# A nanobody against the helical face of a HEPN domain-containing protein

A valine on one helix of the target lay at the heart of the binding site, its small hydrophobic side chain contacted by both CDR1 and CDR3 of the starting binder. The target was a HEPN domain-containing protein from Gammaproteobacteria, and the binder was a 116-residue nanobody. All structures and binding effects described here were computed, and experiments would be needed to confirm them.

Target sequence: MALKNDYLQIAKRALKASNDTRKVQEKSAFLAYHAFESAGCALADHDGQGVGPSVSHNQKIQRFQQAAVNHCDSATQLKIATTAVLLHNLRNKLLYPNYDASSGTFSRPENMLTQSQSNSLRNDVKGIADEVEKII

Starting binder sequence: EVKLVESGGGLVQPGGSLRLSCAASGSSFPILLMGWYRQTPGKQRDLVADIAVNGITIYGDSVKGRFTISRDNTKNTVYLQMNSLKPEDTAVYYCYGKRSPQEEYWGQGTQVTVSS

Folding the sequences together gives this model.
């Protein structure tokens, strides 16, 4: 079984888990991030780019966007780019306390986004993964 | 080169309102993520709010329900409506924008002071 197909299955399982945990919005959103990265590795592998263990998260996302230039229409490319910026900016906020120096307090990850916002992110990632599946 | 220009800061009494604006120039397409951080002297910058080109927003917990971020994609401009202002909101507010995960731009900052 080709590596791209393995990454696509990992993405699909992460999306299932993201949907199953939708009431825990920060974990659901983090699973959507995982699915996004895995779908990206599938497309990057299809494009002939390396995605092995030594490739950083940032490089995987860059290679996803490069592969999308080669294989996706402009609307899908924009959705991938927007989702990449959002999830990169969100990733640590979904995992760790966020310090607010102005108030001297921490905010927990569940307070960084709503269930509706998490659902929107998951739906965008689902649509992206569906497009990747059609291509590979 | 992307440049971010903030406006709308000033002095306001507790319970008052201000609206900040930030216009981006030097990009032929919308900046994918735009938003605001704030900083008090000697402390790190805190996220206030950001908004992606597709309308998804994230707010800092201390401003939820009081602040509203919005953007006009055709003008590459982001707005922050700040209501029910408190002395704790006193800070320099910095506009920021991202064209990619690694490509950040920052404005010069605008002072907001909430005081009697």
């Amino acid at each position: 079984m080709a590596l791209k197909n393995d990454y696509l299955q990992i993405a699909k399982r992460a999306l299932k888990a993201s949907n199953d945990t939708r009431k825990v919005q920060e974990k659901s959103a983090f699973l959507a991030y995982h699915a996004f990265e895995s779908a990206g590795c599938a497309l990057a592998d299809h494009d002939g780019q390396g995605v092995g263990p030594s490739v950083s998260h940032n490089q995987k996302i860059q290679r996803f966007q490069q592969a999308a230039v080669n294989h996706c229409d402009s609307a899908t490319q924009l959705k991938i780019a927007t989702t990449a910026v959002l999830l990169h900016n969100l990733r640590n906020k979904l995992l760790y306390p966020n310090y607010d120096a102005s108030s001297g307090t921490f905010s927990r990850p569940e307070n960084m986004l709503t269930q509706s916002q998490s659902n929107s992110l998951r739906n965008d990632v689902k649509g992206i993964a569906d497009e990747v599946e059609k291509i590979i | 080169e992307v440049k971010l220009v903030e406006s709308g800061g000033g002095l306001v009494q507790p319970g008052g309102s201000l609206r900040l604006s930030c216009a981006a120039s030097g990009s032929s397409f919308p900046i994918l993520l735009m938003g605001w951080y704030r900083q008090t002297p000697g402390k790190q910058r805190d996220l206030v709010a950001d908004i992606a080109v597709n309308g998804i927003t994230i707010y800092g917990d201390s401003v939820k329900g009081r602040f509203t971020i919005s953007r006009d994609n055709t003008k590459n401009t982001v707005y922050l409506q700040m209501n029910s202002l408190k002395p704790e909101d006193t800070a320099v507010y910095y506009c920021y924008g991202k064209r990619s995960p690694q490509e950040e731009y920052w404005g010069q900052g605008t002072q907001v002071t909430v005081s009697s």

Residues are numbered sequentially along each chain, with no antibody numbering scheme. The central valine was the target's Val85. The binder's CDR2 lay against the target's nearby Thr82, Leu86, Asn89 and Leu90, while its framework met the target's strand and loop around Asp100. Each trial made one mutation in the best design so far.

## The loops around the target's Val85

The first trial put isoleucine in place of Pro101, a CDR3 residue that rested on the target's Ala84, Val85 and His88. The predicted effect was enhanced binding, and the mutation was carried forward. Isoleucine kept those contacts and also reached the target's Asn58 and Ile61, so its branched hydrophobic chain probably covered surface that the compact proline ring could not. Elsewhere, the binder's Arg38 gained a hydrogen bond to the target's Ser102.

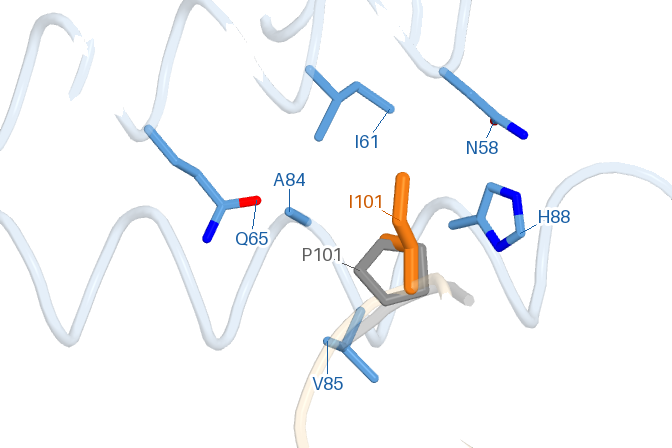
Isoleucine (orange) in place of the binder's Pro101 (gray), with the target's Asn58, Ile61, Ala84, Val85 and His88 in blue. Dashes in these pictures mark polar contacts in a single prediction; the description keeps to bonds found in a majority of the models.

The second trial put glycine in place of Leu32, which packed against the target's Ala81 and Val85 from CDR1. Predicted affinity sank below that of the best design so far. Glycine only grazed the target's Thr82 and Val85, and among other shifts the binder's Leu33 lost its contact with Val85. Removing the side chain likely uncovered a hydrophobic patch and loosened the loop.

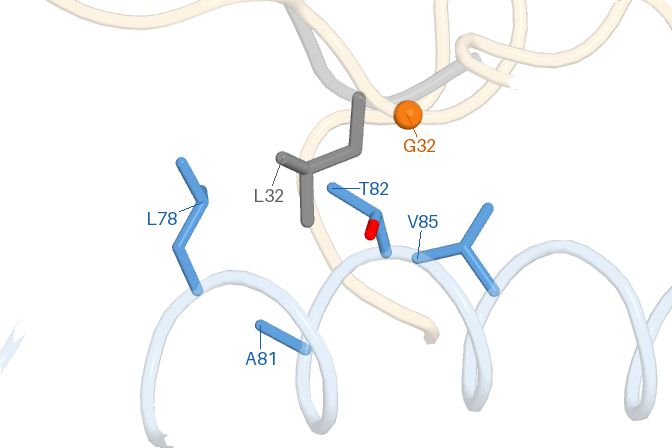
Glycine in place of the binder's Leu32, near the target's Ala81, Thr82 and Val85.

In the third trial, methionine went in place of Lys98, a CDR3 residue lying against the target's Val85. All told, the variant was predicted to bind about as well, and lysine stayed. Methionine contacted the target's Val85 and His88, although CDR2 lost its contact with the target's Leu121 and a hydrogen bond to Gln117. Both side chains are long and unbranched, which suggested that this shape mattered more than lysine's charge.

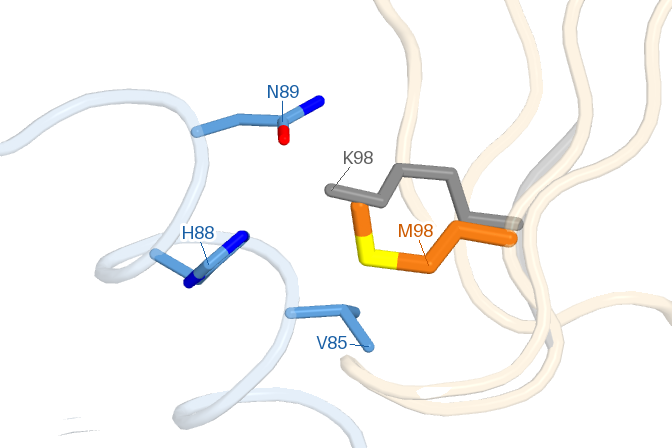
Methionine in place of the binder's Lys98, with the target's Val85, His88 and Asn89.

## CDR2 and CDR3 along the central helix

The fourth trial placed tyrosine in place of Ala52, which touched the target's Leu86 from CDR2. No net effect on binding was predicted, and alanine was retained. Tyrosine lay against the target's Val85 and Leu86 and hydrogen-bonded to Asn89. However, the binder's Ile56 lost the target's Leu121, and its Thr57 lost a hydrogen bond to the target's Gln117. The local gains may have been offset by these losses.

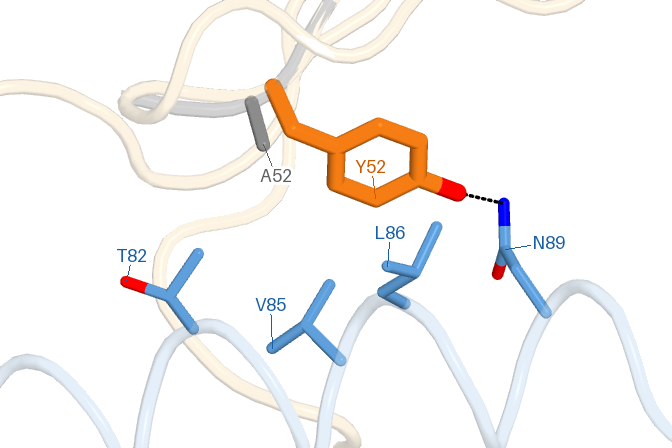
Tyrosine in place of the binder's Ala52, with the target's Val85, Leu86 and Asn89.

The fifth trial put histidine in place of Lys98, again at the contact with the target's Val85. Computed affinity fell far below that of the best design so far. Histidine still touched Val85, but the binder's Ile101 lost the target's Asn58, and its Asp61 lost a hydrogen bond to the target's Ser107. A short, rigid ring probably fitted poorly in a space that accepted flexible lysine and methionine.

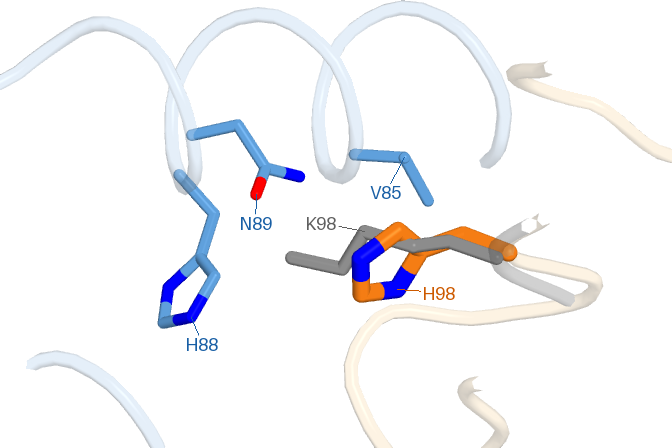
Histidine in place of the binder's Lys98, beside the target's Val85, His88 and Asn89.

The sixth trial introduced asparagine in place of Tyr59, a CDR2 residue that only brushed the target's Met112. Overall, the variant was expected to bind no differently, and it was not adopted. Asparagine made similarly faint contact with the target's Asn111 and Met112, so the position appeared too peripheral for this exchange to matter.

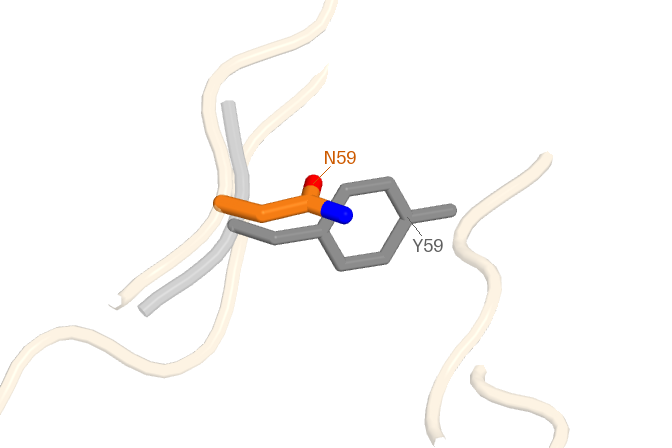
Asparagine in place of the binder's Tyr59, with no target residue close enough to be drawn.

In the seventh trial, the binder received leucine in place of Val53, which sat against the target's Thr82 from CDR2. Predicted binding was enhanced, and leucine joined Ile101 in the best design so far. The longer side chain packed against the target's Leu78 instead, while the binder's Leu32 picked up Thr82. Pairing leucine with leucine probably extended the hydrophobic contact along the helix without leaving Thr82 uncovered.

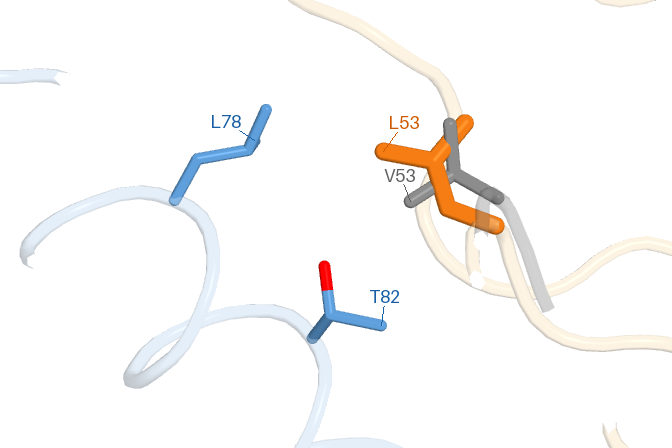
Leucine in place of the binder's Val53, with the target's Leu78 and Thr82.

## CDR3 beside the target's Asn89 and Gln62

The eighth trial put glycine in place of Lys98, which in this design both contacted the target's Val85 and hydrogen-bonded to Asn89. Modelled affinity dropped below that of the best design so far. Glycine had only marginal contact with Val85 and no bond to Asn89. Since methionine had been tolerated, the loss of side-chain packing was a likelier cause than the loss of charge.

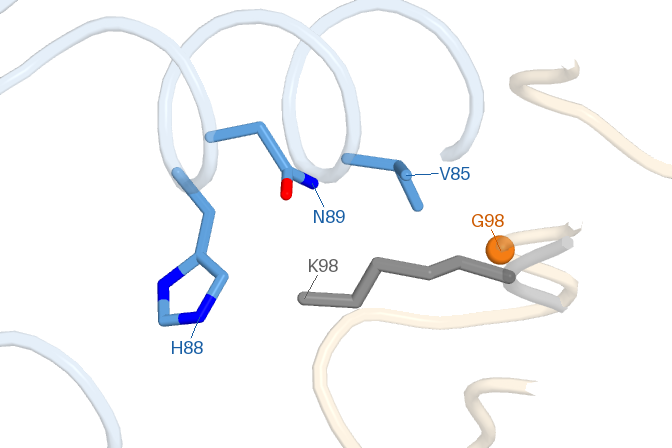
Glycine in place of the binder's Lys98, near the target's Val85, His88 and Asn89.

The ninth trial introduced threonine in place of Gln102, a CDR3 residue that lay against the target's Gln62 and hydrogen-bonded to it. On balance, the variant was predicted to bind equally well, and glutamine remained. The shorter threonine scarcely reached Gln62. The hydrogen bond apparently contributed little, as is common for polar pairs that water can satisfy just as well.

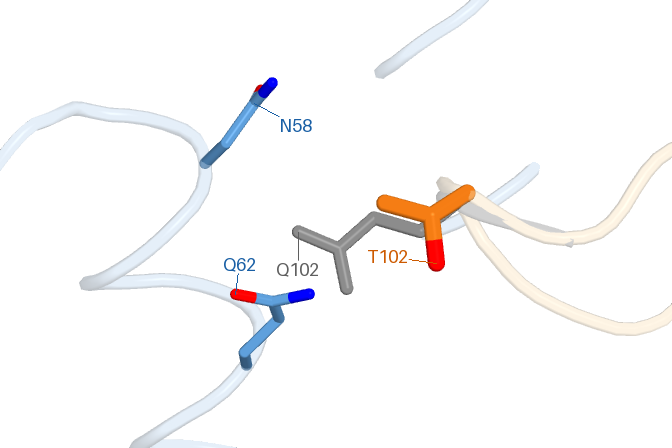
Threonine in place of the binder's Gln102, with the target's Asn58 and Gln62.

The tenth trial put leucine in place of Lys98, the residue contacting the target's Val85 and Asn89. The result was a large predicted impairment of binding. Leucine touched Val85 but made no bond to Asn89, and in CDR1, Leu32 lost the target's Thr82 and Leu33 lost Val85. Hydrophobicity alone was evidently insufficient; unlike methionine, the branched chain may have crowded the neighbouring loop.

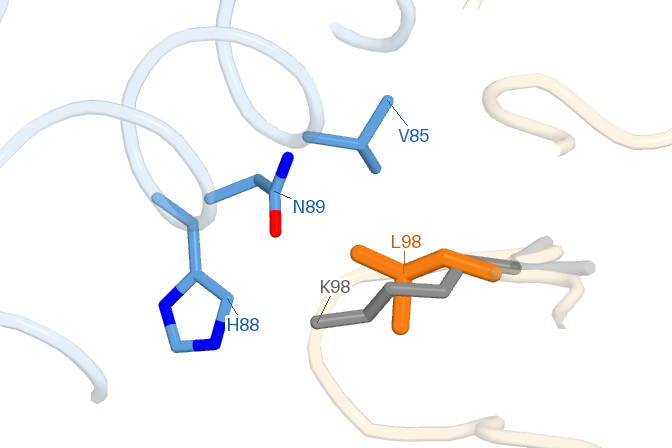
Leucine in place of the binder's Lys98, with the target's Val85, His88 and Asn89.

The eleventh trial placed phenylalanine in place of Lys98, at the same contacts with the target's Val85 and Asn89. Expected affinity sank far below that of the best design so far. No reliable bound structure emerged, so new contacts could not be assigned. The result was consistent with the histidine and leucine variants, suggesting a space too narrow for rings or branches.

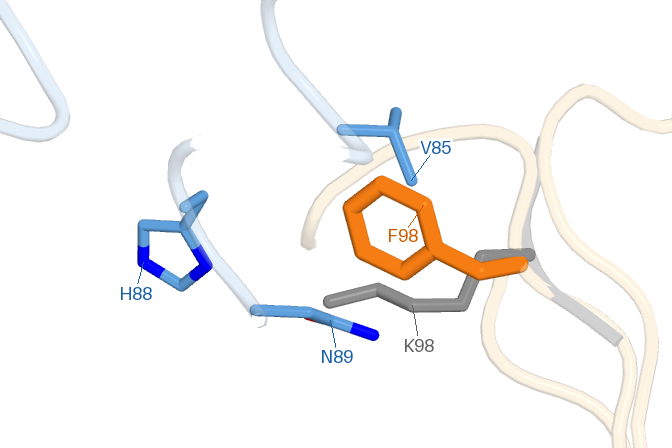
Phenylalanine in place of the binder's Lys98, laid onto the earlier design's pose beside the target's Val85, His88 and Asn89.

The twelfth trial restored proline in place of Ile101, which spanned the target's Asn58, Ile61, Ala84, Val85 and His88. All told, the variant was predicted to bind more weakly, and isoleucine was kept. Proline gave up Asn58 and Ile61, although the binder's Lys98 gained packing against the target's Asn89. The reversal supported the inference that isoleucine helped by reaching those more distant residues.

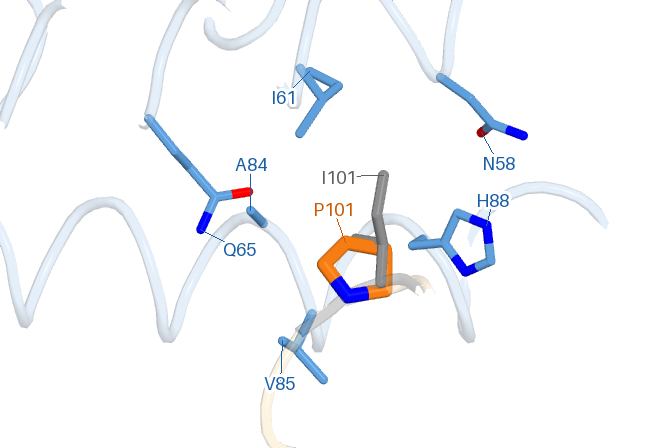
Proline in place of the binder's Ile101, with the target's Asn58, Ile61, Ala84, Val85 and His88.

## The margins of CDR3

The thirteenth trial put aspartate in place of Tyr96, which sat at the base of CDR3 and only grazed the target's Asn89. Computed binding was enhanced, and the mutation was carried forward with Leu53 and Ile101. Aspartate made no persistent contact with the target, and the binder's Ile101 lost the target's Ala84. The contacts did not explain the gain, which may have arisen indirectly through the shape or charge of the loop.

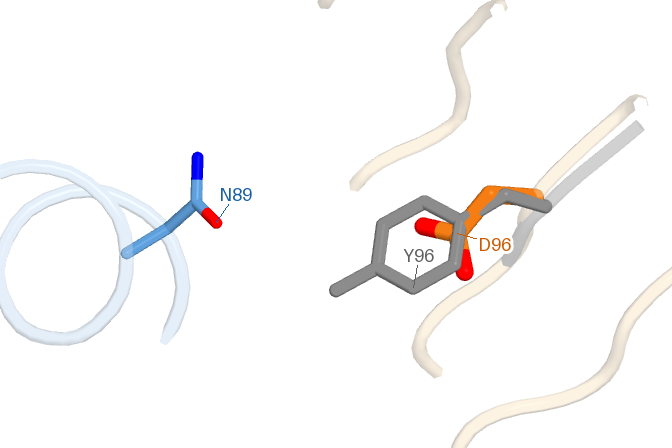
Aspartate in place of the binder's Tyr96, with the target's Asn89.

The fourteenth trial introduced methionine in place of Ser100, a CDR3 residue in slight contact with the target's Val85. Predicted affinity fell below that of the best design so far. Methionine came no closer to packing against Val85, though the binder's Ile101 regained the target's Ala84. The contacts offered no clear cause, but the added hydrophobic bulk seemed to find no partner.

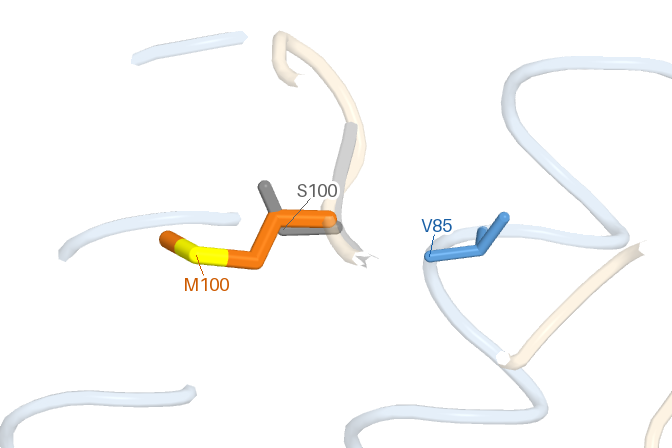
Methionine in place of the binder's Ser100, near the target's Val85.

## Polar contacts of CDR2 and CDR3

The fifteenth trial put arginine in place of Asp50, the CDR2 residue that hydrogen-bonded to the target's Asn89. Overall, the variant was predicted to bind far more weakly, and no dependable model of the complex was obtained. A long, positive side chain probably could not substitute for a short hydrogen-bond acceptor here, although the effects of size and charge could not be separated.

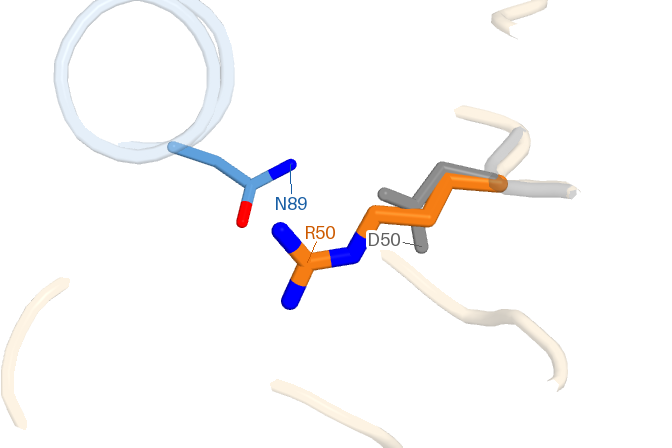
Arginine in place of the binder's Asp50, laid onto the earlier design's pose next to the target's Asn89.

In the sixteenth trial, the binder received leucine in place of Asn54, which touched the target's Thr82 and hydrogen-bonded to Asp124 from CDR2. A large impairment of binding was predicted. Leucine packed against the target's Lys79 and Thr82 but could not bond to Asp124. Leaving that carboxylate without its donor likely cost more than the new packing returned.

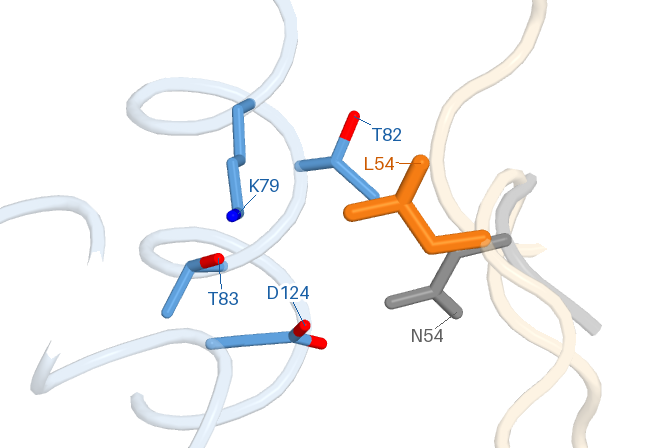
Leucine in place of the binder's Asn54, with the target's Lys79, Thr82 and Asp124.

The seventeenth trial placed serine in place of Gln102, which by then only skimmed the target's Gln62. Modelled affinity stayed level with that of the best design so far, and glutamine was retained. Serine had no lasting contact with the target. As with threonine, this suggested that the position contributed little.

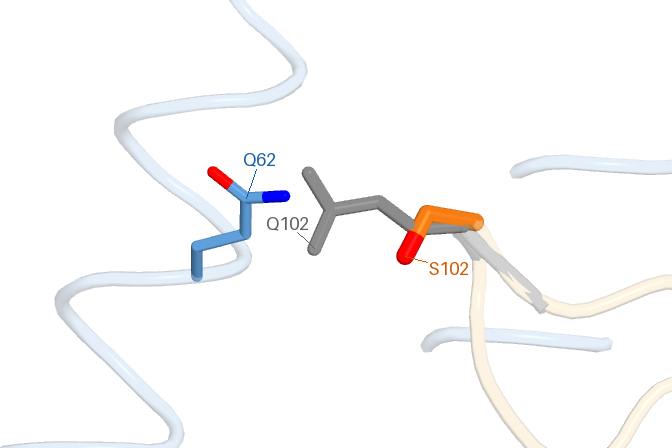
Serine in place of the binder's Gln102, near the target's Gln62.

The eighteenth trial put tyrosine in place of Ser100, again beside the target's Val85, which serine hardly reached. All told, the variant was expected to bind more weakly. Tyrosine merely brushed the target's Gln65 and Val85, while the binder's Ile101 regained the target's Ala84. As with methionine, the contacts left the loss unexplained, though a small residue may better suit this part of the loop.

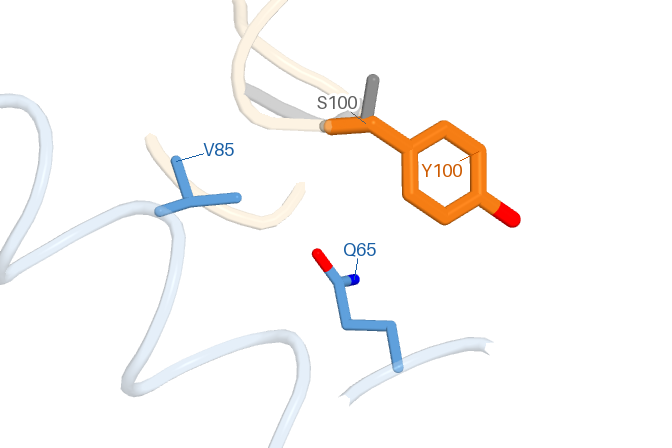
Tyrosine in place of the binder's Ser100, with the target's Gln65 and Val85.

## The interface as a whole

The best design overall, from the thirteenth trial, carried leucine in place of Val53, aspartate in place of Tyr96 and isoleucine in place of Pro101. Its interface was modelled with confidence, and it was predicted to bind far better than the starting design.

Final binder sequence: EVKLVESGGGLVQPGGSLRLSCAASGSSFPILLMGWYRQTPGKQRDLVADIALNGITIYGDSVKGRFTISRDNTKNTVYLQMNSLKPEDTAVYYCDGKRSIQEEYWGQGTQVTVSS

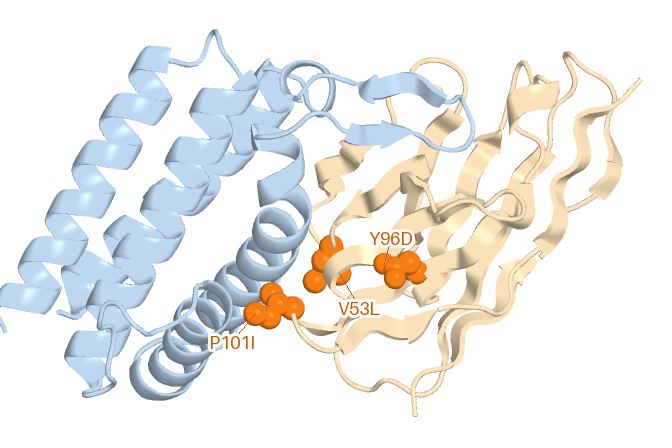
The final complex, with the target in pale blue, the binder in pale orange and the side chains that differ from the start as orange spheres.

The predictions favored aliphatic cover along the target's central helix: the binder's Leu32 over Ala81, Thr82 and Val85, its Leu53 against Leu78, and its Ile101 bridging from Val85 and His88 to Asn58 and Ile61. At binder position 98 they favored a long, unbranched chain, either lysine or methionine. They also favored short polar partners, with the binder's Asp50 bonded to the target's Asn89 and its Asn54 to the target's Asp124. Aspartate was preferred to tyrosine at binder position 96 for unclear reasons, while positions 52, 59 and 102 tolerated the mutations tried. The framework contacts were not tested.

The predictions disfavored glycine at binder positions 32 and 98, proline at 101 and bulky residues at 100. They weighed most heavily against rings or branched leucine at 98, arginine at 50 and leucine at 54.